# Editing a minibinder against a cupin domain-containing protein

The surface this binder covers on its target, a cupin domain-containing protein, is made mostly of loops and the strands next to them. It mixes acidic and basic side chains with aromatic rings and exposed backbone. The 69-residue binder meets it with two helices, the loop between them and a proline-rich tail.

Target sequence: MSIETSRPVQQRTVETVSARAVTDEGAAQIQIREVFTGKDGAPTFAMRRFDVAPGGHTPFHVHAWEHEVYILDGEGELRLEDGVRPFKKGDALMVPAGVRHQFAGTQRGSLQFLCMIPVQENC

Starting binder sequence: VSRKLSRREQIAAAIIRRVDRVHRRYFARAEAQGKSNFRANLTPAERRRLERLDRLERAAQKIYPPPPI

In silico complex, binder last:
Amino acid sequence: MSIETSRPVQQRTVETVSARAVTDEGAAQIQIREVFTGKDGAPTFAMRRFDVAPGGHTPFHVHAWEHEVYILDGEGELRLEDGVRPFKKGDALMVPAGVRHQFAGTQRGSLQFLCMIPVQENC
Amino acid sequence: VSRKLSRREQIAAAIIRRVDRVHRRYFARAEAQGKSNFRANLTPAERRRLERLDRLERAAQKIYPPPPI
Repeated sequence: MSIETSRPVQQRTVETVSARAVTDEGAAQIQIREVFTGKDGAPTFAMRRFDVAPGGHTPFHVHAWEHEVYILDGEGELRLEDGVRPFKKGDALMVPAGVRHQFAGTQRGSLQFLCMIPVQENC
Repeated sequence: VSRKLSRREQIAAAIIRRVDRVHRRYFARAEAQGKSNFRANLTPAERRRLERLDRLERAAQKIYPPPPI
């Protein structure tokens, strides 16, 4: 059987991971850090950190994969077609594939959350 | 999106934008009425329209996949 393969442990301080603005249509005042993705050898899910400035939000969009989210700091709301769900630091959310959604911060505060999605071909 | 889109991708992107505009319009209407559940306020005709648009959006996303965000 296979003797071994190199599988190095990776460790990053998230603040050292490059932030980039999310410029996709419908996004505002939000940055993403791709902490570990398929490009780094992650086999199952990609870990991303989002930083949302006051008044910021993701697109109101839908896709064929889920989000698993943990709110690191701040508060905001998850906007859905069937309602709005407030969230705060320490909350965890799971948005199933096929559910249209938007994560939004507050007008005055910043929001930071960790988001895991399944590894995609380009992440 | 700096690369040149194919004709098929341009059409798919336009479909996705159209579906997004319809969802935003219904969301805004519900907000103006003080309601958070816009799906509950759709007429049967509006519900059928949105269901068709959702199917078109899914098909378009196979041609022009959403960004992984």

Every structure and binding outcome here is a prediction from modeled complexes, and none is measured. Each round edits the binder and compares the variant with the baseline, the best design up to that point.

## Round 1: H23K and N37K

True or false: H23K with N37K would cost the binder some of its binding. True, binding is predicted to weaken.

In the baseline, H23 on the first helix hydrogen bonds to the target's E81 and R100, while N37 in the connecting loop bonds to the backbone of the target's D82. The variant cannot be placed reliably, so its contacts are unknown. Histidine can both donate and accept hydrogen bonds, whereas lysine only donates and may be repelled by R100. Either edit could be responsible, and neither is kept.

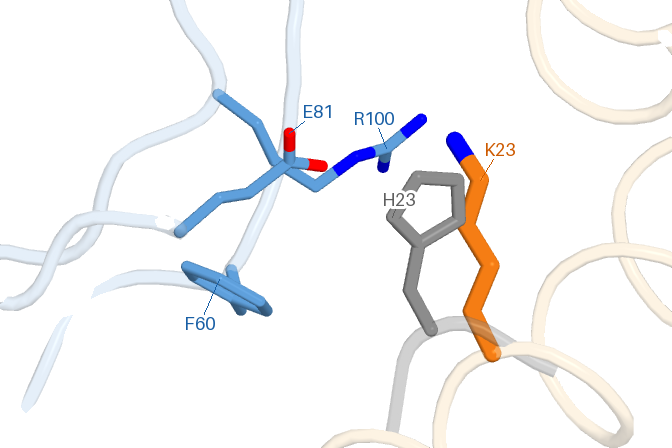
H23K, laid onto the earlier design's pose near the target's F60, E81 and R100, with the old side chain gray, the new one orange and target residues blue. Dashes in these pictures mark polar contacts in a single prediction; a bond that most other predictions lack is treated as absent in the text.

## Round 2: V19A and R39K

What is the binding consequence of V19A with R39K? Enhanced binding is predicted.

V19 on the first helix only grazes the target's R100, and alanine makes no lasting contact. In the connecting loop, K39 keeps arginine's salt bridge to the target's E81 and adds a backbone-to-backbone hydrogen bond with it. The binder's F27 also gains contact with the target's V84. Lysine may let the loop sit closer, but the credit belongs to the pair. Both edits enter the baseline.

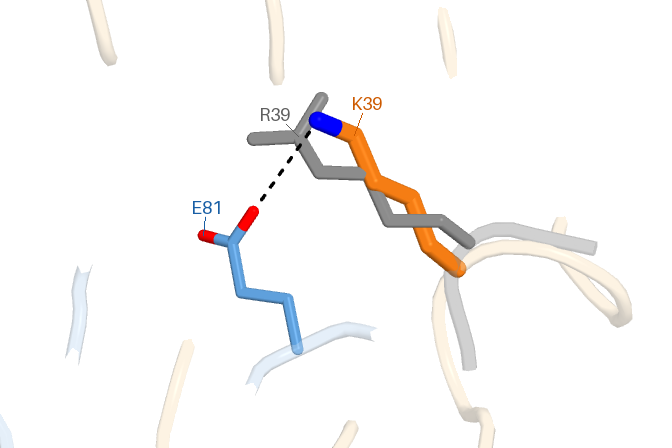
R39K beside the target's E81.

## Round 3: D54E

Would D54E bind more weakly than the baseline, or more strongly? More weakly, the model predicts.

D54 on the second helix lies near the target's E81, acid beside acid, and glutamate preserves that pairing. The binder loses the H23 hydrogen bond and K39 backbone bond to E81, along with S36's packing against the target's G83. The longer acid plausibly unsettles the network around E81. D54 stays.

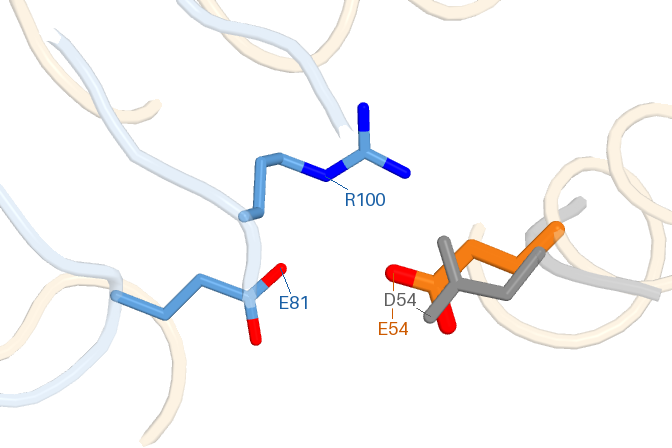
D54E with the target's E81 and R100.

## Round 4: N37L and P67T

How does N37L with P67T fare against the baseline? It fares far worse in the prediction.

Leucine cannot make N37's side-chain hydrogen bond to the backbone of the target's D82. In the tail, threonine replaces a rigid proline that rests against the target's D24. A greasy group beside an acid and a looser tail are both possible causes, but the model finds no dependable arrangement to tell them apart. Both edits are dropped.

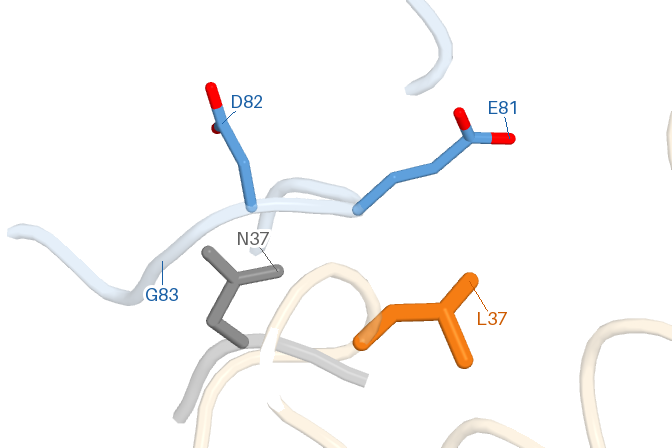
N37L, laid onto the earlier design's pose by the target's E81, D82 and G83.

## Round 5: P68I

Would P68I disrupt binding? Yes, predicted binding is reduced.

Like proline, isoleucine at this tail position bonds through its backbone to the target's R48 and lies against Q120 and C123, but it loses N122. The binder's I69 gains contact with the target's V22 and F50, while its N37 loses the bond to D82. A bulky, branched side chain may shift the tail at a cost elsewhere. P68 stays.

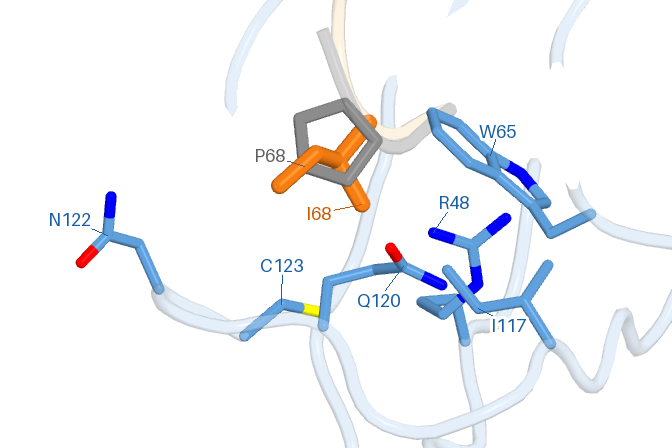
P68I among the target's R48, Q120, N122 and C123.

## Round 6: N37S and F38K

True or false: N37S with F38K would give up some binding. True, a loss is expected.

S37 bonds to the backbone of the target's E81 instead of D82. F38 lies against the target's F60 and E81 and pairs backbones with E81, whereas lysine retains only the F60 contact. The binder's H23, F27 and S36 also lose contacts, though its E31 gains a salt bridge to the target's R79. The aromatic ring may help organize this patch, but its role is not isolated. Neither edit is kept.

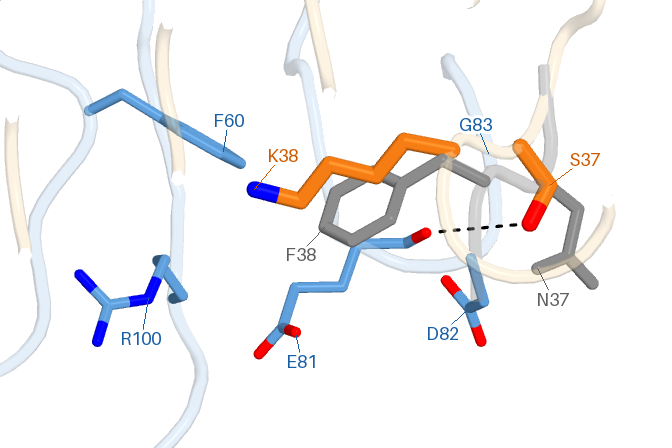
F38K and N37S with the target's F60, E81 and D82.

## Round 7: D54S

What does D54S do to binding? Predicted binding is essentially unaltered.

Serine removes the negative charge near the target's E81 and makes no stable contact of its own. Relieving a repulsion sounds useful, yet this one seems to cost little at aspartate's length. Alongside round 3, this suggests that a short side chain matters more here than its charge. The baseline keeps D54.

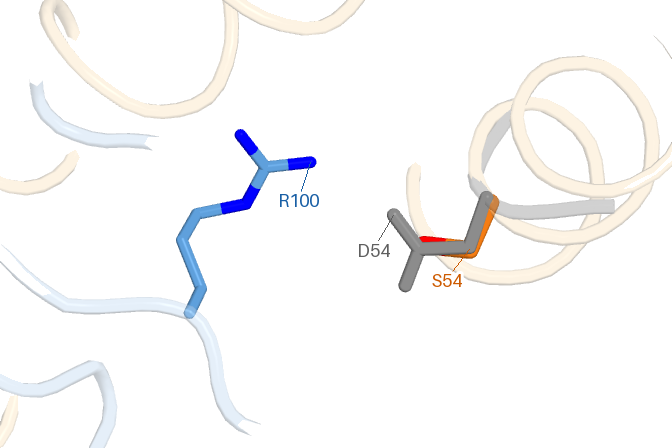
D54S near the target's R100.

## Round 8: K39R and P66S

Would K39R with P66S bind more weakly or more strongly? More weakly, most likely, according to the model.

Arginine keeps the salt bridge to the target's E81 but loses the backbone bond, mirroring round 2. In the tail, P66 rests against the target's H63 and W65, while serine reaches only W65. The binder's S36 and N37 lose contacts too. Proline's ring suits aromatic neighbors, so either edit could contribute to the decline. Both are discarded.

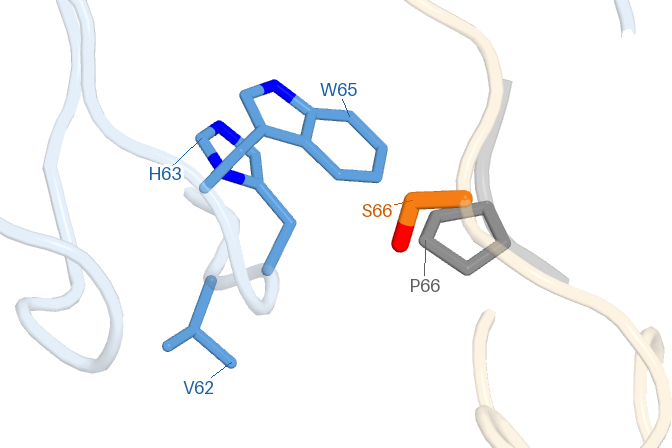
P66S beside the target's V62, H63 and W65.

## Round 9: K39L and E57Y

How does K39L with E57Y compare with the baseline? Its predicted binding is far worse.

K39 forms a salt bridge with the target's E81, and E57 on the second helix forms one with the target's R100. Both replacements are uncharged, so neither bridge is possible. The variant has no trustworthy modeled position, and lost charge cannot be separated from poor fit. The baseline stands.

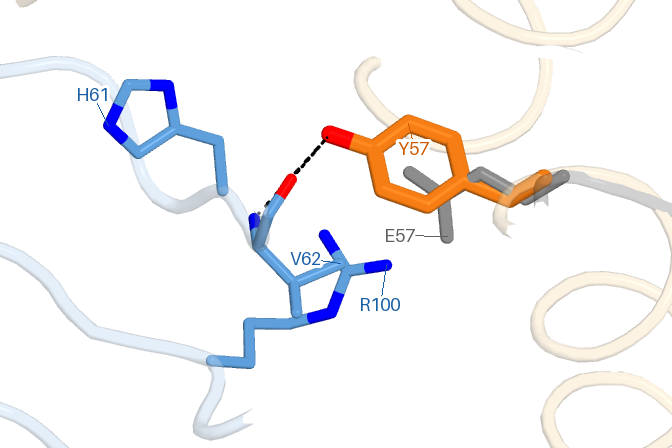
E57Y with the target's H61, V62 and R100.

## Round 10: N37G

Would N37G disrupt binding? No, binding looks undisturbed in the model.

Glycine gives up the bond to the target's D82 and only brushes the stretch from L80 to G83. Next door, the binder's S36 trades its packing and its backbone bond with G83 for a hydrogen bond to the backbone of the target's V84. The loop appears able to adjust, so asparagine's bond is probably dispensable. With no gain, N37 stays.

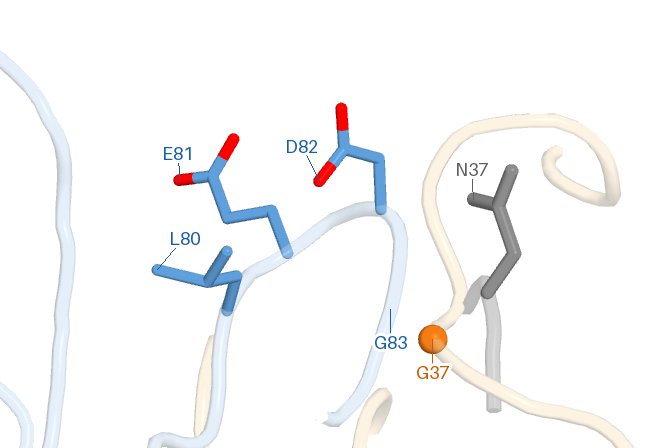
N37G along the target's L80, E81, D82 and G83.

## Round 11: F38P and E57L

True or false: F38P with E57L would sacrifice binding. True, and the predicted loss is large.

Proline removes the ring that meets the target's F60, and it has no backbone NH to donate when pairing with the target's E81. Leucine removes the salt bridge to the target's R100. No convincing complex emerges. Positions 38 and 57 have each appeared in another weakened pair, but neither is tested alone. These edits are dropped.

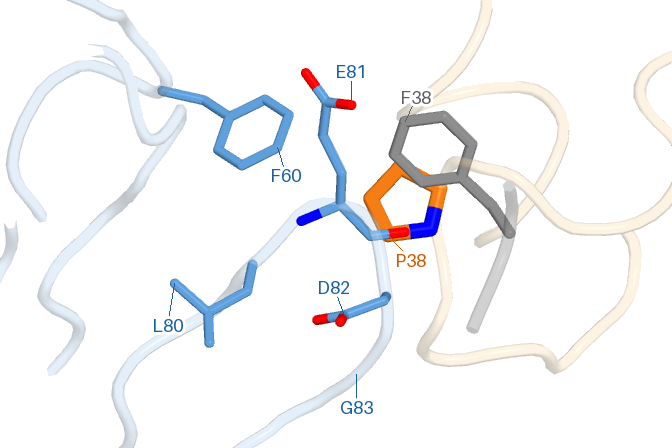
F38P with the target's F60, L80, E81 and D82.

## Round 12: Q61Y

What is the consequence of Q61Y for binding? Sharply reduced binding is predicted.

Q61 on the second helix hydrogen bonds to the backbone of the target's V62. With tyrosine, the model cannot settle on a placement for the binder. This single edit shows that the position is sensitive, probably because a large, stiff ring cannot fit where a slender amide reaches the backbone. Q61 stays.

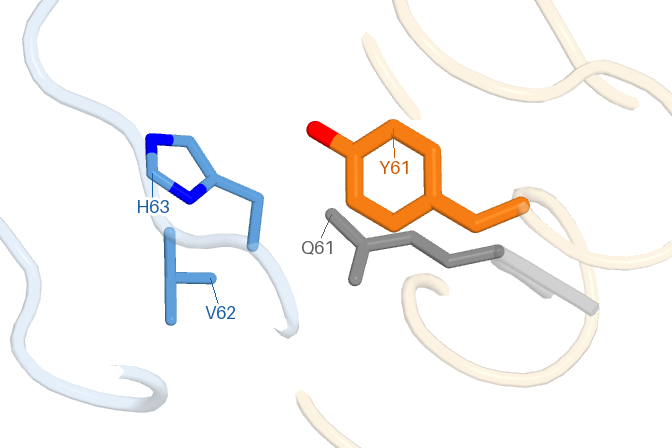
Q61Y beside the target's V62 and H63.

## Round 13: K39Q and P67I

Would K39Q with P67I bind more weakly or more strongly? More weakly is the prediction.

Glutamine keeps the backbone bond to the target's E81 and replaces the salt bridge with a neutral hydrogen bond. The binder's H23 loses its own bond to E81. In the tail, proline's packing against the target's D24 gives way to isoleucine's glancing contact with D24 and W65. Either site could explain the loss from this variant alone, and neither edit is kept.

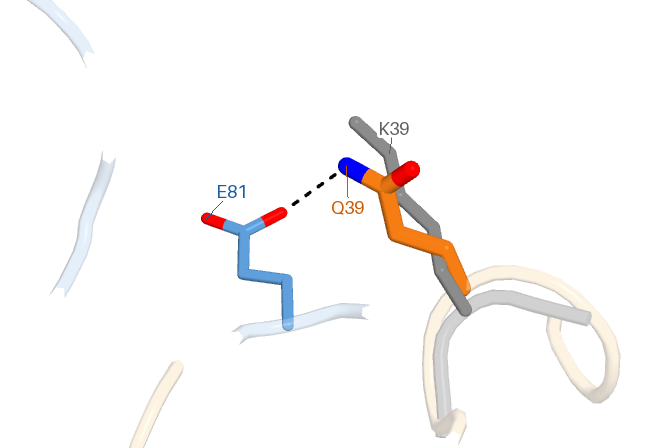
K39Q beside the target's E81.

## Round 14: K39Q

How does K39Q fare by itself? It is predicted to bind about as well as the baseline.

Glutamine again bonds to the target's E81 through both backbone and side chain, and the binder's H23 again loses its E81 bond. A positive charge therefore seems optional at position 39. The comparison points to P67I as the likely liability in round 13, perhaps because proline holds the tail in shape. The baseline keeps K39.

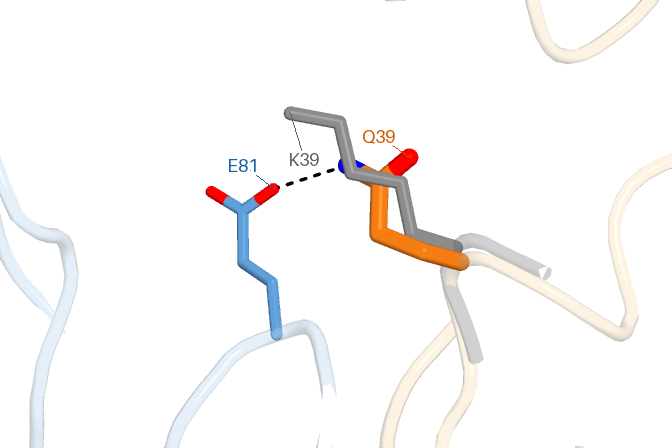
K39Q as a single edit, with the target's E81.

## Round 15: D20E

Would D20E disrupt binding? No, it greatly enhances predicted binding.

D20 on the first helix sits close to the target's E25, another acid. Glutamate no longer shows that close pairing of like charges, and it lightly touches the target's E25, P59, F60 and R100. Its extra methylene may let the charge move away from E25, although such faint contacts do not fully explain so large a gain. D20E enters the baseline.

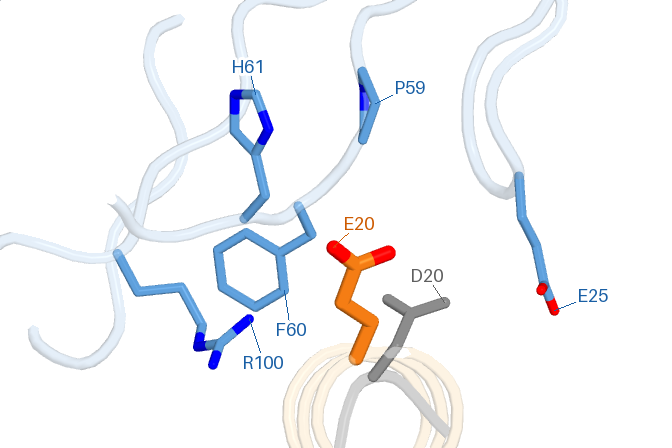
D20E among the target's E25, P59, F60 and R100.

## Round 16: P68A

True or false: P68A would cost some binding. False, predicted binding is retained.

Alanine preserves the backbone bond to the target's R48 and the contacts with Q120 and C123. The proline ring is apparently unnecessary here. Since isoleucine fares worse with the same backbone bond, the position seems to prefer a compact side chain. The baseline keeps P68.

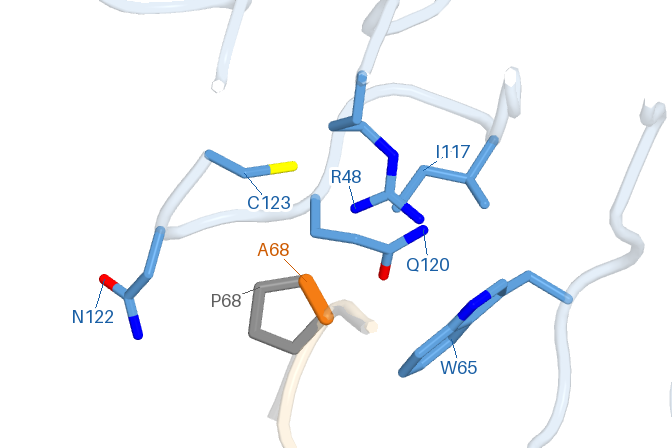
P68A with the target's R48, Q120 and C123.

## Round 17: E31R

What does E31R mean for binding? Stronger binding is predicted.

E31 on the first helix lies near the target's acidic E77. Arginine turns that repulsion into a salt bridge, though it now sits near the target's positive R79. The binder's E20 gains packing against the target's P59, and its F27 loses contact with F60. The new bridge plausibly outweighs the drawbacks. E31R joins the baseline.

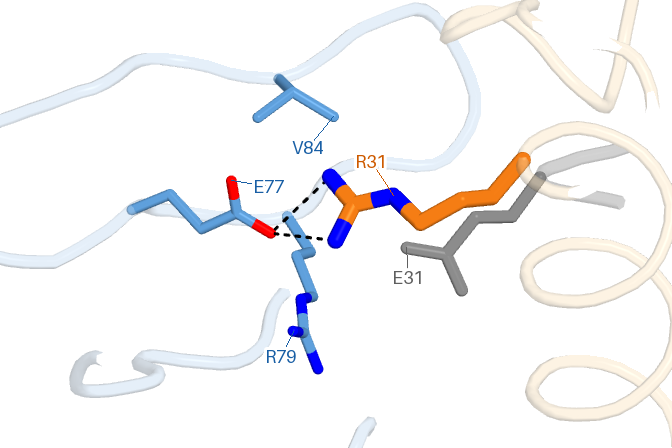
E31R with the target's E77, R79 and V84.

## Round 18: R24Y

Would R24Y bind more weakly or more strongly? Probably neither, as the predictions are roughly equal.

Arginine and tyrosine at this first-helix position both lie against the target's F60, and each offers a flat face suited to an aromatic ring. The binder's F27 regains F60, while its E20 exchanges packing with the target's P59 and F60, and a hydrogen bond to the F60 backbone, for contact with H61. These shifts appear to cancel out. R24 stays.

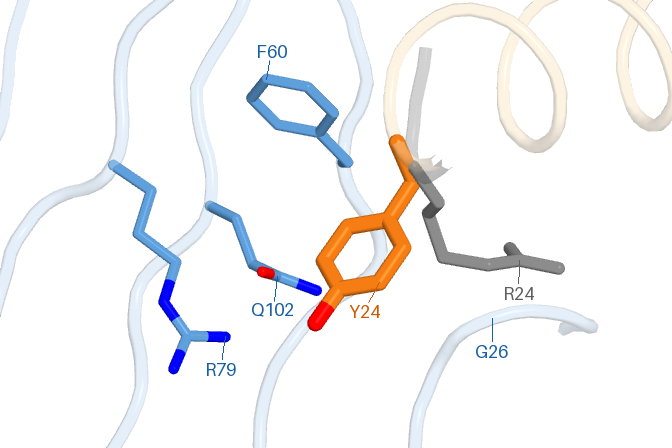
R24Y with the target's G26, F60 and R79.

## Round 19: E20D

How does E20D fare against the baseline? It fares far worse in the model.

In this baseline, E20 rests against the target's P59 and F60 and hydrogen bonds to the F60 backbone. Aspartate merely skims the target's E25, G26 and F60, and the binder's F27 regaining F60 does not compensate. The charge is unchanged, so this reversal supports reach as the explanation for round 15. E20 stays.

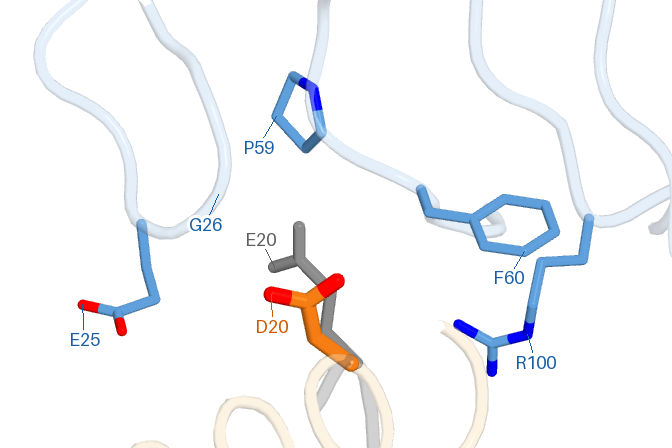
E20D with the target's E25, G26, P59 and F60.

## What this target wants from a binder

The best design is the round 17 variant, carrying V19A, D20E, E31R and R39K. It is predicted to bind far better than the start, with a confidently modeled interface.

Final binder sequence: VSRKLSRREQIAAAIIRRAERVHRRYFARARAQGKSNFKANLTPAERRRLERLDRLERAAQKIYPPPPI

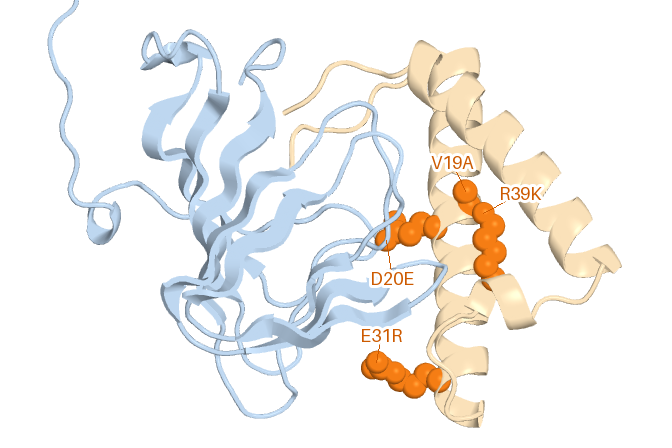
The whole final complex, with the target pale blue, the binder pale orange and the side chains that differ from the start as orange spheres.

On the binder's first helix, the predictions most clearly favor glutamate at 20, long enough to reach the target's P59 and F60. They also favor arginine at 31, facing the target's E77, and accept arginine or tyrosine at 24. The binder's R17 adds a salt bridge to the target's E25, though it is never varied.

Around the target's F60, E81 and R100, the predictions favor keeping the binder's hydrogen-bonding H23, aromatic F38 and acidic E57, although each is changed only in paired edits. Position 39 does well with lysine or glutamine, both of which pair backbones with E81, and position 37 tolerates glycine. Glutamine at 61 supplies a bond to the backbone of the target's V62.

In the tail, the predictions favor proline at 67, more tentatively at 66, and a compact residue at 68. They argue against aspartate at 20, a longer acid at 54, tyrosine at 61 and isoleucine at 68.